Supplementary note: sequential mutation of a 64-residue minibinder against a YokE-like PH domain

The target is the YokE-like PH domain-containing protein from Micrococcaceae; the chain modelled here may be one domain of it.

Target sequence: MARTPLRPDIAVARMNARFSLGSGRELGRLEDLLTGDETVEAMVQGRSQGCFGLLVLTDARLLFVCDGIIWKVNDDVALARISLVQWQTVFGFGALTVHVAGTALQFTGLTGPGGTAILRGLRESLAEKDQLERQVREGLIALAAHFKPDPLPDSVPADLAGAGHEFAANV
Starting binder sequence: GIREILERIAERSEPVLRGMNPEIWLEFILRNLEDLRREGEISEEQYRRVREEVEKFYYERFLQ

Folding the sequences together gives this model.
Amino acid sequence: MARTPLRPDIAVARMNARFSLGSGRELGRLEDLLTGDETVEAMVQGRSQGCFGLLVLTDARLLFVCDGIIWKVNDDVALARISLVQWQTVFGFGALTVHVAGTALQFTGLTGPGGTAILRGLRESLAEKDQLERQVREGLIALAAHFKPDPLPDSVPADLAGAGHEFAANV
Amino acid sequence: GIREILERIAERSEPVLRGMNPEIWLEFILRNLEDLRREGEISEEQYRRVREEVEKFYYERFLQ
């Protein structure tokens, strides 16, 4: 393109989100915030922390970028740290709640298909992470089996050690 | 052995924890290890020994 083009992934995500104006500062800054091999998968305009900006899902994290005149917000949370997502519709606008380490982040005023695209991507990420967690726990149990201590002296019931061993062996 | 299991875990983690900061990987592994201890799946001694191996692997694999 003759103009300075947006990265293809950003351009596609913007087009799929179907917003025409607004968030120009956030779009411009988005390329600077991404790592070299990070890919934008979806975006939507919305509100968080009293700021109207751009909620962006990448293959690594969820970002919220707002570059107002007085107030600037540049928050992100790695997908690996998200434990739960919730969606609701309030007066025709999407509201997304993202739970991280017992804290909840809320994004409101989400319009158009970008919001549900983000929700779908987050749910897919959570499902993949749940599968990984099961595999990781199996591996950690196998590691733990390398470090079984010697049995306690005869005065201690083996059933306590066996109960812990039984759970480890079945995972 | 031990190193081979940790290498497999790291290899399996990479595509799912994409864009993975090594500290995020460690946090994910240690959280799961603590959960196993809390749930009674591993003993306190096993927890300490596995944690030491995980942290050693983390240092050698990601920080060196």

Every structure and every verdict on binding in this note is computed, and no experiment stands behind any of them.

The first candidate is built on the starting design, which serves as the first parent. It carries three mutations: I to F at position 5, E to D at position 27 and N to W at position 32. In the parent, I5 on helix 1 touches G139, A142 and L143 of the target, E27 on helix 2 forms a salt bridge with target R81, and N32 on helix 2 lies against target E133 and R137. The candidate is probably indistinguishable from the parent, which is retained. F5 keeps G139 and L143, and W32 reaches L132, E133 and V136, but the shorter D27 has no steady contact. The wider aromatic surface at 32 may offset the lost salt bridge.

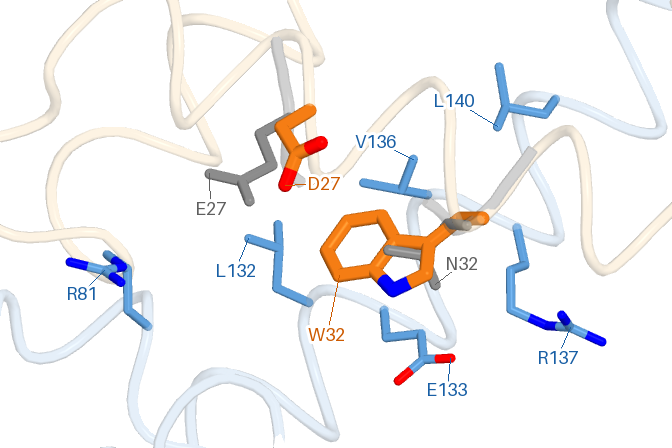
Close-up of N32W and E27D, with the old side chain in gray, the new one in orange and target residues, including R81, E133 and V136, in blue. The close-ups each come from a single predicted structure, whose polar contacts are dashed; the description keeps to bonds found in a majority of the models.

The second candidate combines I to V at position 2, L to F at position 36 and R to V at position 49. I2, at the start of helix 1, touches target L143, H146 and F147; L36 on helix 2 touches R137, L140 and I141; R49 on helix 3 touches F147. Predicted binding deteriorates versus the parent, which stays in place. All three new residues keep the contacts of the old ones, and the only loss is between the binder's I42 and target A144. The contacts do not explain the result.

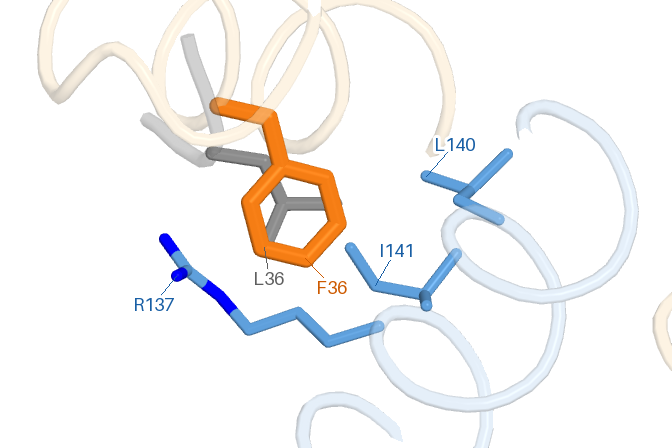
Close-up of L36F beside target residues R137, L140 and I141.

The third candidate has L to G at position 17, R to E at position 18 and E to I at position 53. L17 and R18 sit in the loop after helix 1, L17 against target A80 and L132 and R18 against target D59; E53 on helix 3 touches F147. With these mutations, interaction with the target is predicted to be strongly disfavoured, and the parent is unchanged. The model gives no dependable placement, so no new contacts can be read. One plausible factor is the negative charge of E18 near the acidic D59.

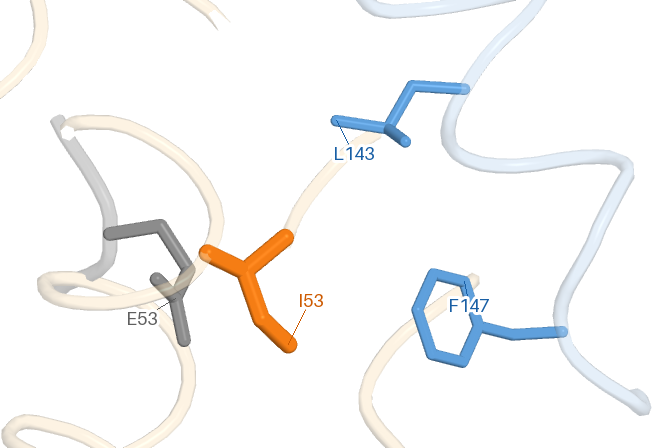
Close-up of E53I beside target residues L143 and F147.

The fourth candidate changes V to Y at position 16, N to Y at position 32 and R to Q at position 49. V16, late in helix 1, touches target E128 and L132; N32 and R49 have the contacts already described. This candidate is probably looser than the parent, which is kept. Y16 gains a hydrogen bond to the backbone of L79 and touches L79, A80, S125, K129 and L132. Y32 meets E133 and V136, and Q49 stays on F147. The added contacts at position 16 leave the poorer prediction unexplained.

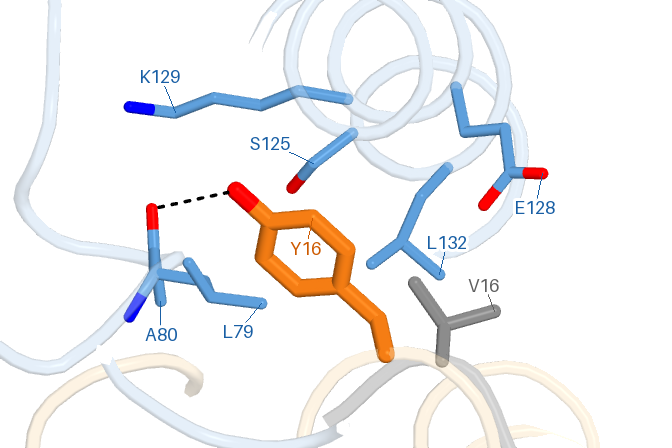
Close-up of V16Y among target residues L79, A80, S125, E128, K129 and L132.

The fifth candidate carries F to A at position 28, I to Q at position 29 and L to I at position 36, all on helix 2. F28 covers target K129, L132, E133 and V136, I29 touches V136 and L140, and L36 touches R137, L140 and I141. Predicted binding deteriorates sharply versus the parent, which remains. A28 has no steady contact, Q29 only grazes V136 and L140, and I36 keeps its neighbours. The binder also shifts, losing the salt bridge from E27 to target R81. The likely reason is the loss of nonpolar surface at 28 and 29.

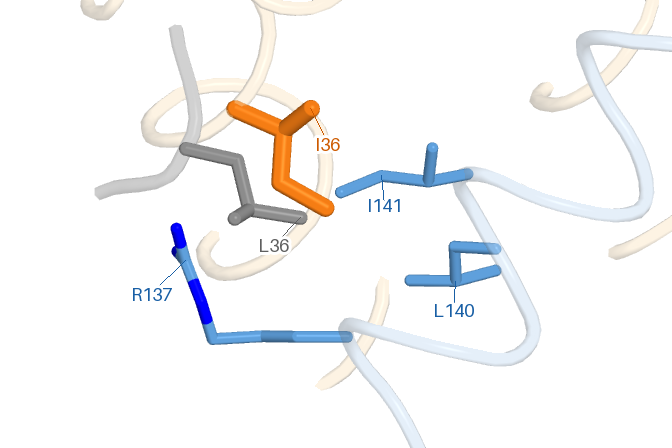
Close-up of L36I beside target residues R137, L140 and I141.

The sixth candidate has R to F at position 12, D to E at position 35 and V to I at position 50. R12 on helix 1 touches target Q135, D35 on helix 2 lies near the like-charged E133, and V50 on helix 3 touches L143, A144 and F147. Interaction with the target is expected to be essentially unaffected, and the parent stands. F12 adds V136 to Q135, E35 forms a salt bridge with R137, and I50 keeps all three contacts. These gains may be balanced by contacts lost at V16, I29 and I42.

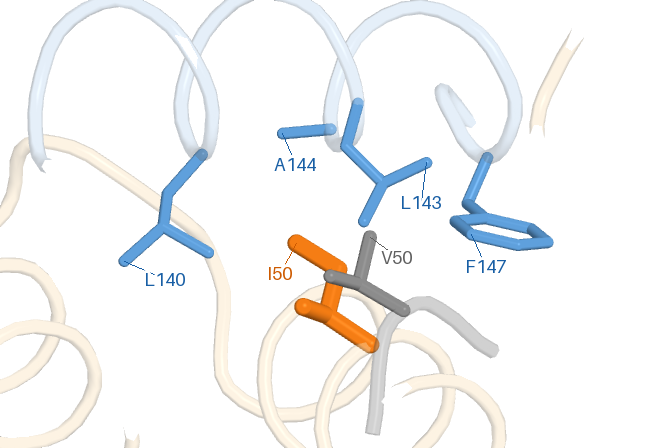
Close-up of V50I beside target residues L140, L143, A144 and F147.

The seventh candidate contains E to N at position 39, E to W at position 41 and Q to F at position 46. E39 on helix 2 forms a salt bridge with target R137; the binder's E41, in the next loop, has only slight contact with I141 and V171; Q46 on helix 3 touches A144 and hydrogen-bonds to its backbone. The candidate is probably far looser than the parent, which is retained. Its placement is too uncertain for contacts to be read. The loss of the negative charge opposite R137 may contribute.

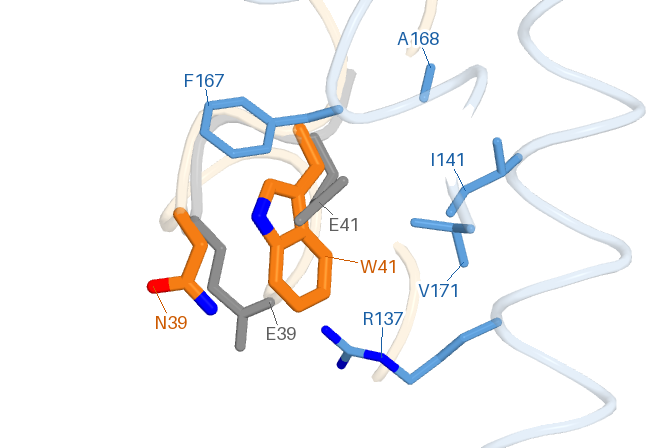
Close-up of E41W and E39N, with the variant laid onto the earlier design's pose, near target residues R137, I141 and V171.

The eighth candidate changes I to T at position 24, E to K at position 27 and V to Y at position 50. I24, early in helix 2, lightly touches target A78 and A80; E27 pairs with R81; V50 sits on L143, A144 and F147. Predicted binding falls far below that of the parent, which is unchanged. T24 keeps only slight contact with A80 and K27 has none that is steady. Y50 hydrogen-bonds to the backbone of L143 and A144, but the binder shifts and helix 1 loses contacts. K27 places a positive charge near R81, a likely source of repulsion.

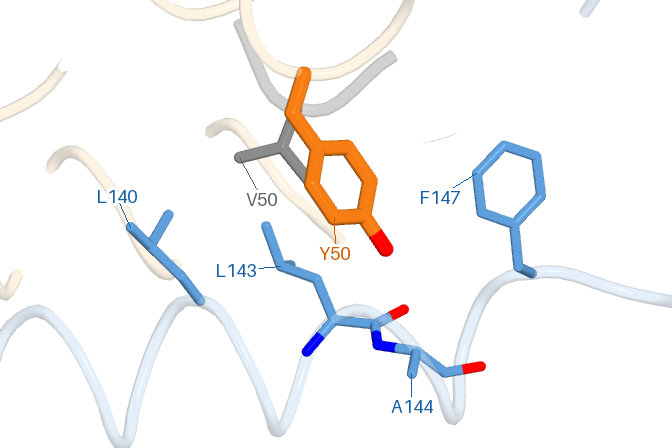
Close-up of V50Y beside target residues L140, L143, A144 and F147.

The ninth candidate has I to P at position 2, E to Y at position 14 and I to Y at position 42. I2 touches target L143, H146 and F147, E14 on helix 1 has no steady contact, and I42, in the loop before helix 3, touches A144. Interaction with the target is predicted to be favoured, and this candidate becomes the new parent. P2 keeps L143 and H146, Y14 still has no steady contact, and Y42 keeps A144 while adding a hydrogen bond to the backbone of L140. The contacts do not single out which mutation matters.

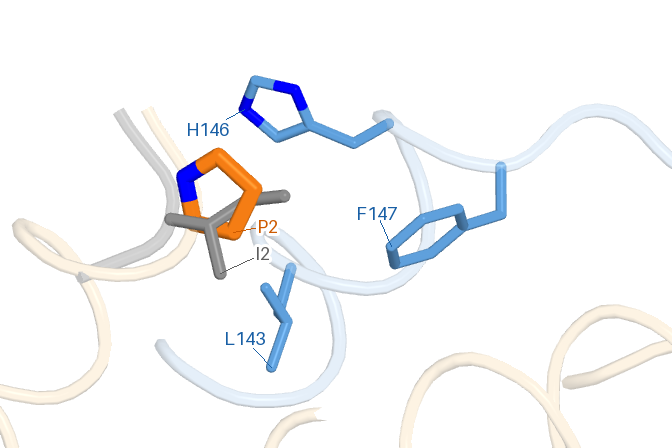
Close-up of I2P beside target residues L143, H146 and F147.

The tenth candidate, built on that new parent, has E to Y at position 27, I to W at position 29 and D to W at position 35. E27 pairs with target R81, I29 touches V136 and L140, and D35 is near E133 while forming a salt bridge with R137. The candidate is probably much looser than the parent, which is kept. Y27 has no steady contact, W29 retains V136 but not L140, and W35 touches R137 without a charge to offer it. The bulk of tryptophan at 29 may fit poorly here.

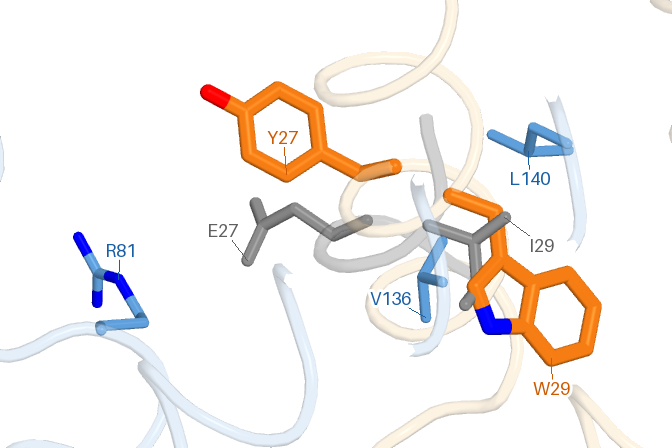
Close-up of I29W and E27Y beside target residues R81, V136 and L140.

The eleventh candidate carries I to Q at position 5, I to T at position 24 and E to Q at position 45. I5 touches target G139, A142 and L143, I24 touches A78, and E45 on helix 3 has no steady contact. Predicted binding deteriorates heavily versus the parent, which remains. Q5 hydrogen-bonds to the backbone of G139 and keeps L143 but loses A142; T24 and Q45 have no steady contact. A polar side chain at 5 probably suits this largely nonpolar patch poorly.

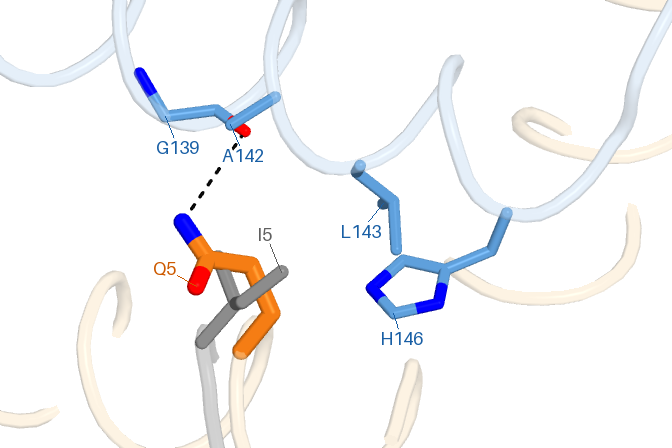
Close-up of I5Q beside target residues G139, A142, L143 and H146.

The twelfth candidate has I to W at position 24, L to D at position 36 and V to Y at position 50. I24 touches target A78, L36 touches R137, L140 and I141, and V50 touches L143, A144 and F147. Interaction is predicted to be strongly disfavoured, and the parent stands. No trustworthy placement emerges, so the new contacts are unknown. A charged D36 would probably sit badly against L140 and I141.

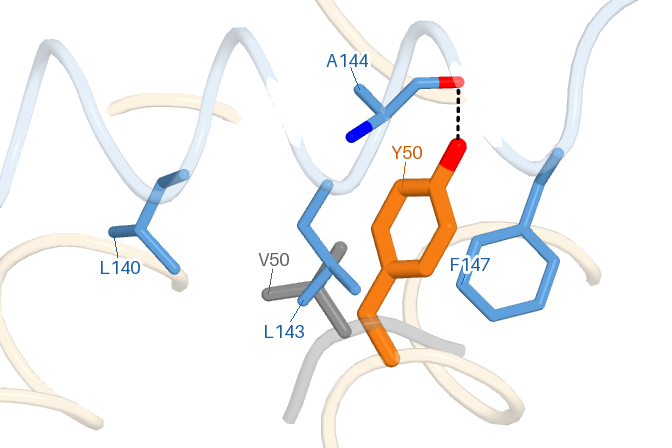
Close-up of V50Y beside target residues L140, L143, A144 and F147.

The thirteenth candidate changes M to F at position 20, Y to A at position 42 and E to K at position 45. M20, in the loop between helices 1 and 2, touches target R61; Y42 touches A144 and hydrogen-bonds to the backbone of L140; E45 has no steady contact. The candidate is probably indistinguishable from the parent, which is retained. F20 touches A60, R61 and A78, while A42 has little left on A144 and K45 remains free. The larger surface at 20 may compensate for the smaller one at 42.

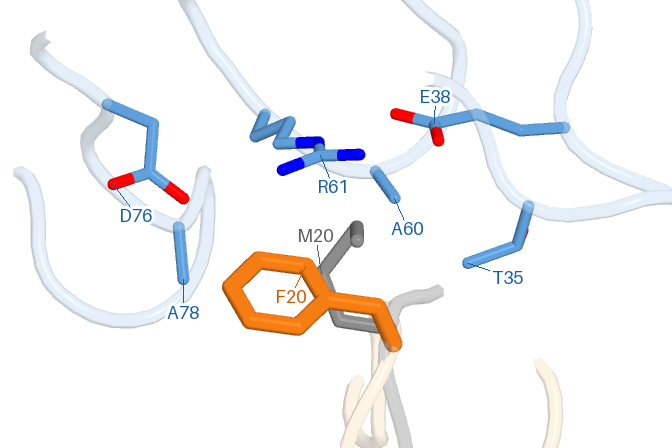
Close-up of M20F among target residues that include A60, R61 and A78.

The fourteenth candidate combines I to L at position 5, G to P at position 19 and N to I at position 32. I5 touches target G139, A142 and L143, G19 in the first loop lightly touches A60, and N32 contacts E133 and R137, with a hydrogen bond to R137. Predicted binding improves over the parent, and this candidate takes its place. L5 keeps A142 and L143, P19 has no steady contact, and I32 spans E133, V136, R137 and L140. The nonpolar I32 probably suits V136 and L140, though its share is not isolated.

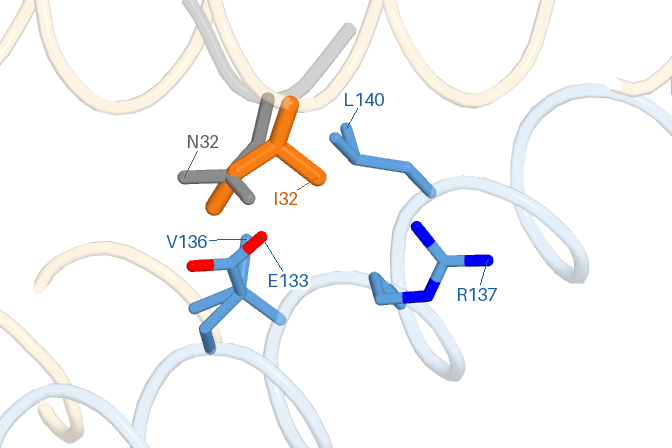
Close-up of N32I beside target residues E133, V136, R137 and L140.

The fifteenth candidate starts from this newer parent, with P to V at position 2, E to L at position 27 and E to Y at position 41. P2 touches target L143, H146 and F147, E27 pairs with R81, and the binder's E41 lightly touches I141. Interaction with the target is predicted to be disfavoured, and the parent is unchanged. V2 keeps all its contacts and Y41 settles more fully on I141, but L27 has no steady contact. Losing the negative charge opposite R81 is a likely contributor.

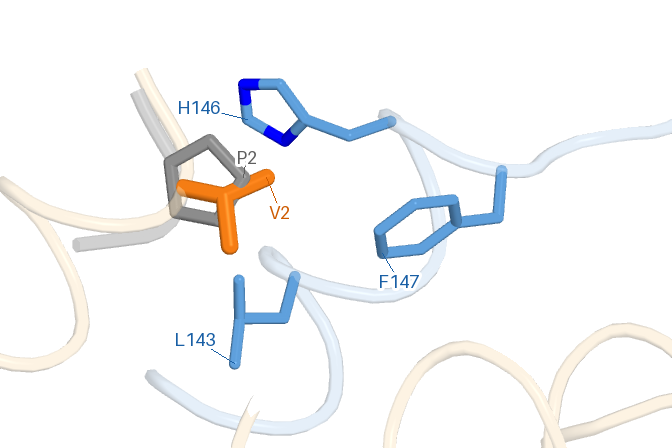
Close-up of P2V beside target residues L143, H146 and F147.

The sixteenth candidate has L to A at position 17, R to Q at position 18 and R to L at position 49. L17 touches target A80, K129 and L132, R18 touches D59 and A60, and R49 touches F147. The candidate is probably far looser than the parent, which is kept. A17 has no steady contact, Q18 only skims D59 and A60, and L49 remains on F147. Alanine is probably too small to fill the place of L17.

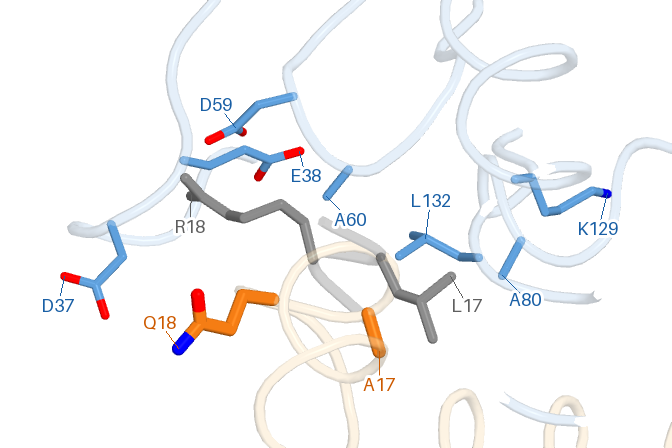
Close-up of R18Q and L17A near target residues D59, A60, A80, K129 and L132.

The seventeenth candidate carries I to T at position 32, L to A at position 33 and Y to I at position 42. I32 touches target E133, V136, R137 and L140, L33 on helix 2 only grazes L140, and Y42 touches A144 and hydrogen-bonds to the backbone of L140. Predicted binding holds steady versus the parent, which remains. T32 keeps V136, R137 and L140, A33 still grazes L140, and I42 keeps A144 without the hydrogen bond. Most nonpolar contact survives, which may be why little changes.

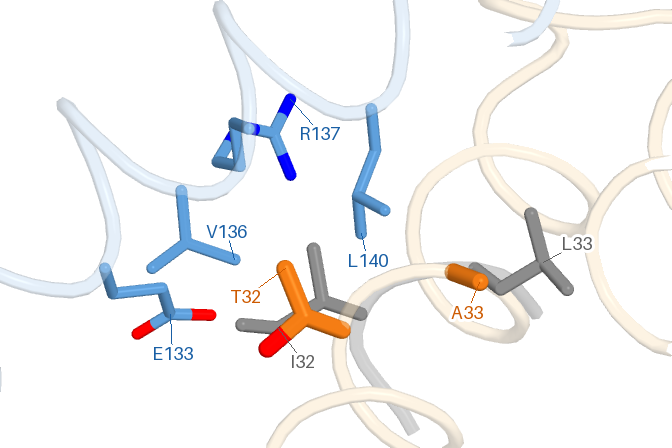
Close-up of I32T and L33A beside target residues E133, V136, R137 and L140.

The eighteenth candidate has R to A at position 12, F to M at position 28 and L to A at position 33. R12 has slight contact with target L132 and Q135, F28 touches L132 and E133, and L33 grazes L140. Interaction with the target is predicted to be favoured, and this candidate replaces the parent. A12 still grazes L132, M28 keeps E133, and A33 still grazes L140. Elsewhere, R18 gains contact with L79 and a backbone-to-backbone hydrogen bond with A80. The direct contacts of the three new residues do not explain the gain.

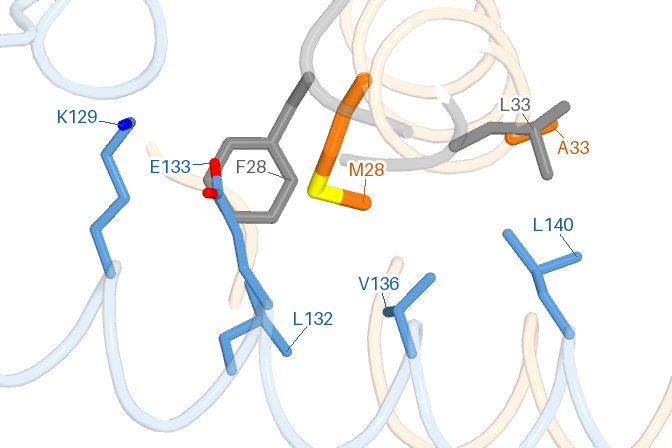
Close-up of F28M and L33A beside target residues K129, L132, E133, V136 and L140.

This eighteenth candidate is the best design overall, and it is predicted to bind far better than the starting design. It differs from the start by I2P, I5L, R12A, E14Y, G19P, F28M, N32I, L33A and I42Y.

Final binder sequence: GPRELLERIAEASYPVLRPMNPEIWLEMILRIAEDLRREGEYSEEQYRRVREEVEKFYYERFLQ

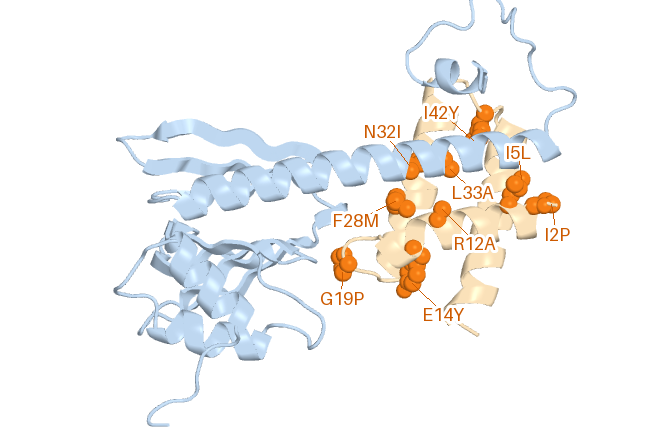
The whole final complex, with the target in pale blue, the binder in pale orange and the side chains that differ from the start as orange spheres.

Taken together, the predictions favor a binder that lays nonpolar side chains along the target's V136, L140, I141 and L143 and surrounds them with matched charges. On helix 1, position 5 wants a nonpolar residue: L is in the final design and F is tolerated, whereas Q appears only in a much poorer candidate. L6 and I9 extend this surface but were never varied. L17 fills a place beside A80 and L132, and both smaller replacements, G and A, coincide with large predicted losses. R18 changed alongside it each time, so the two cannot be separated, but a positive charge there suits the acidic D59, E128 and E41 of the target.

On helix 2, I29, I32 and L36 carry the nonpolar contact. The predictions favor keeping I29 and L36, since every candidate that changes either one is worse, though always with other mutations present. Position 32 is more forgiving: I is in the final design, and T and W are each tolerated in their own settings. E27 faces R81 and E39 faces R137, so negative charge is preferred at both; K at 27 is best avoided. Position 28 accepts M, while A appears only in a much poorer set.

Around helix 3, V50 sits against L143, A144 and F147. I is tolerated there, but Y occurs in two much poorer candidates, each with a change at I24 as well, so I24 is also best left alone. R49 and Q46 are safest kept, as no candidate that alters them is predicted to improve. Position 42 is flexible, with Y, A and I all giving similar predictions on later parents. Above all, the predictions advise against polar or charged residues facing the nonpolar strip, and against losing or reversing the charges that face R81, R137 and D59.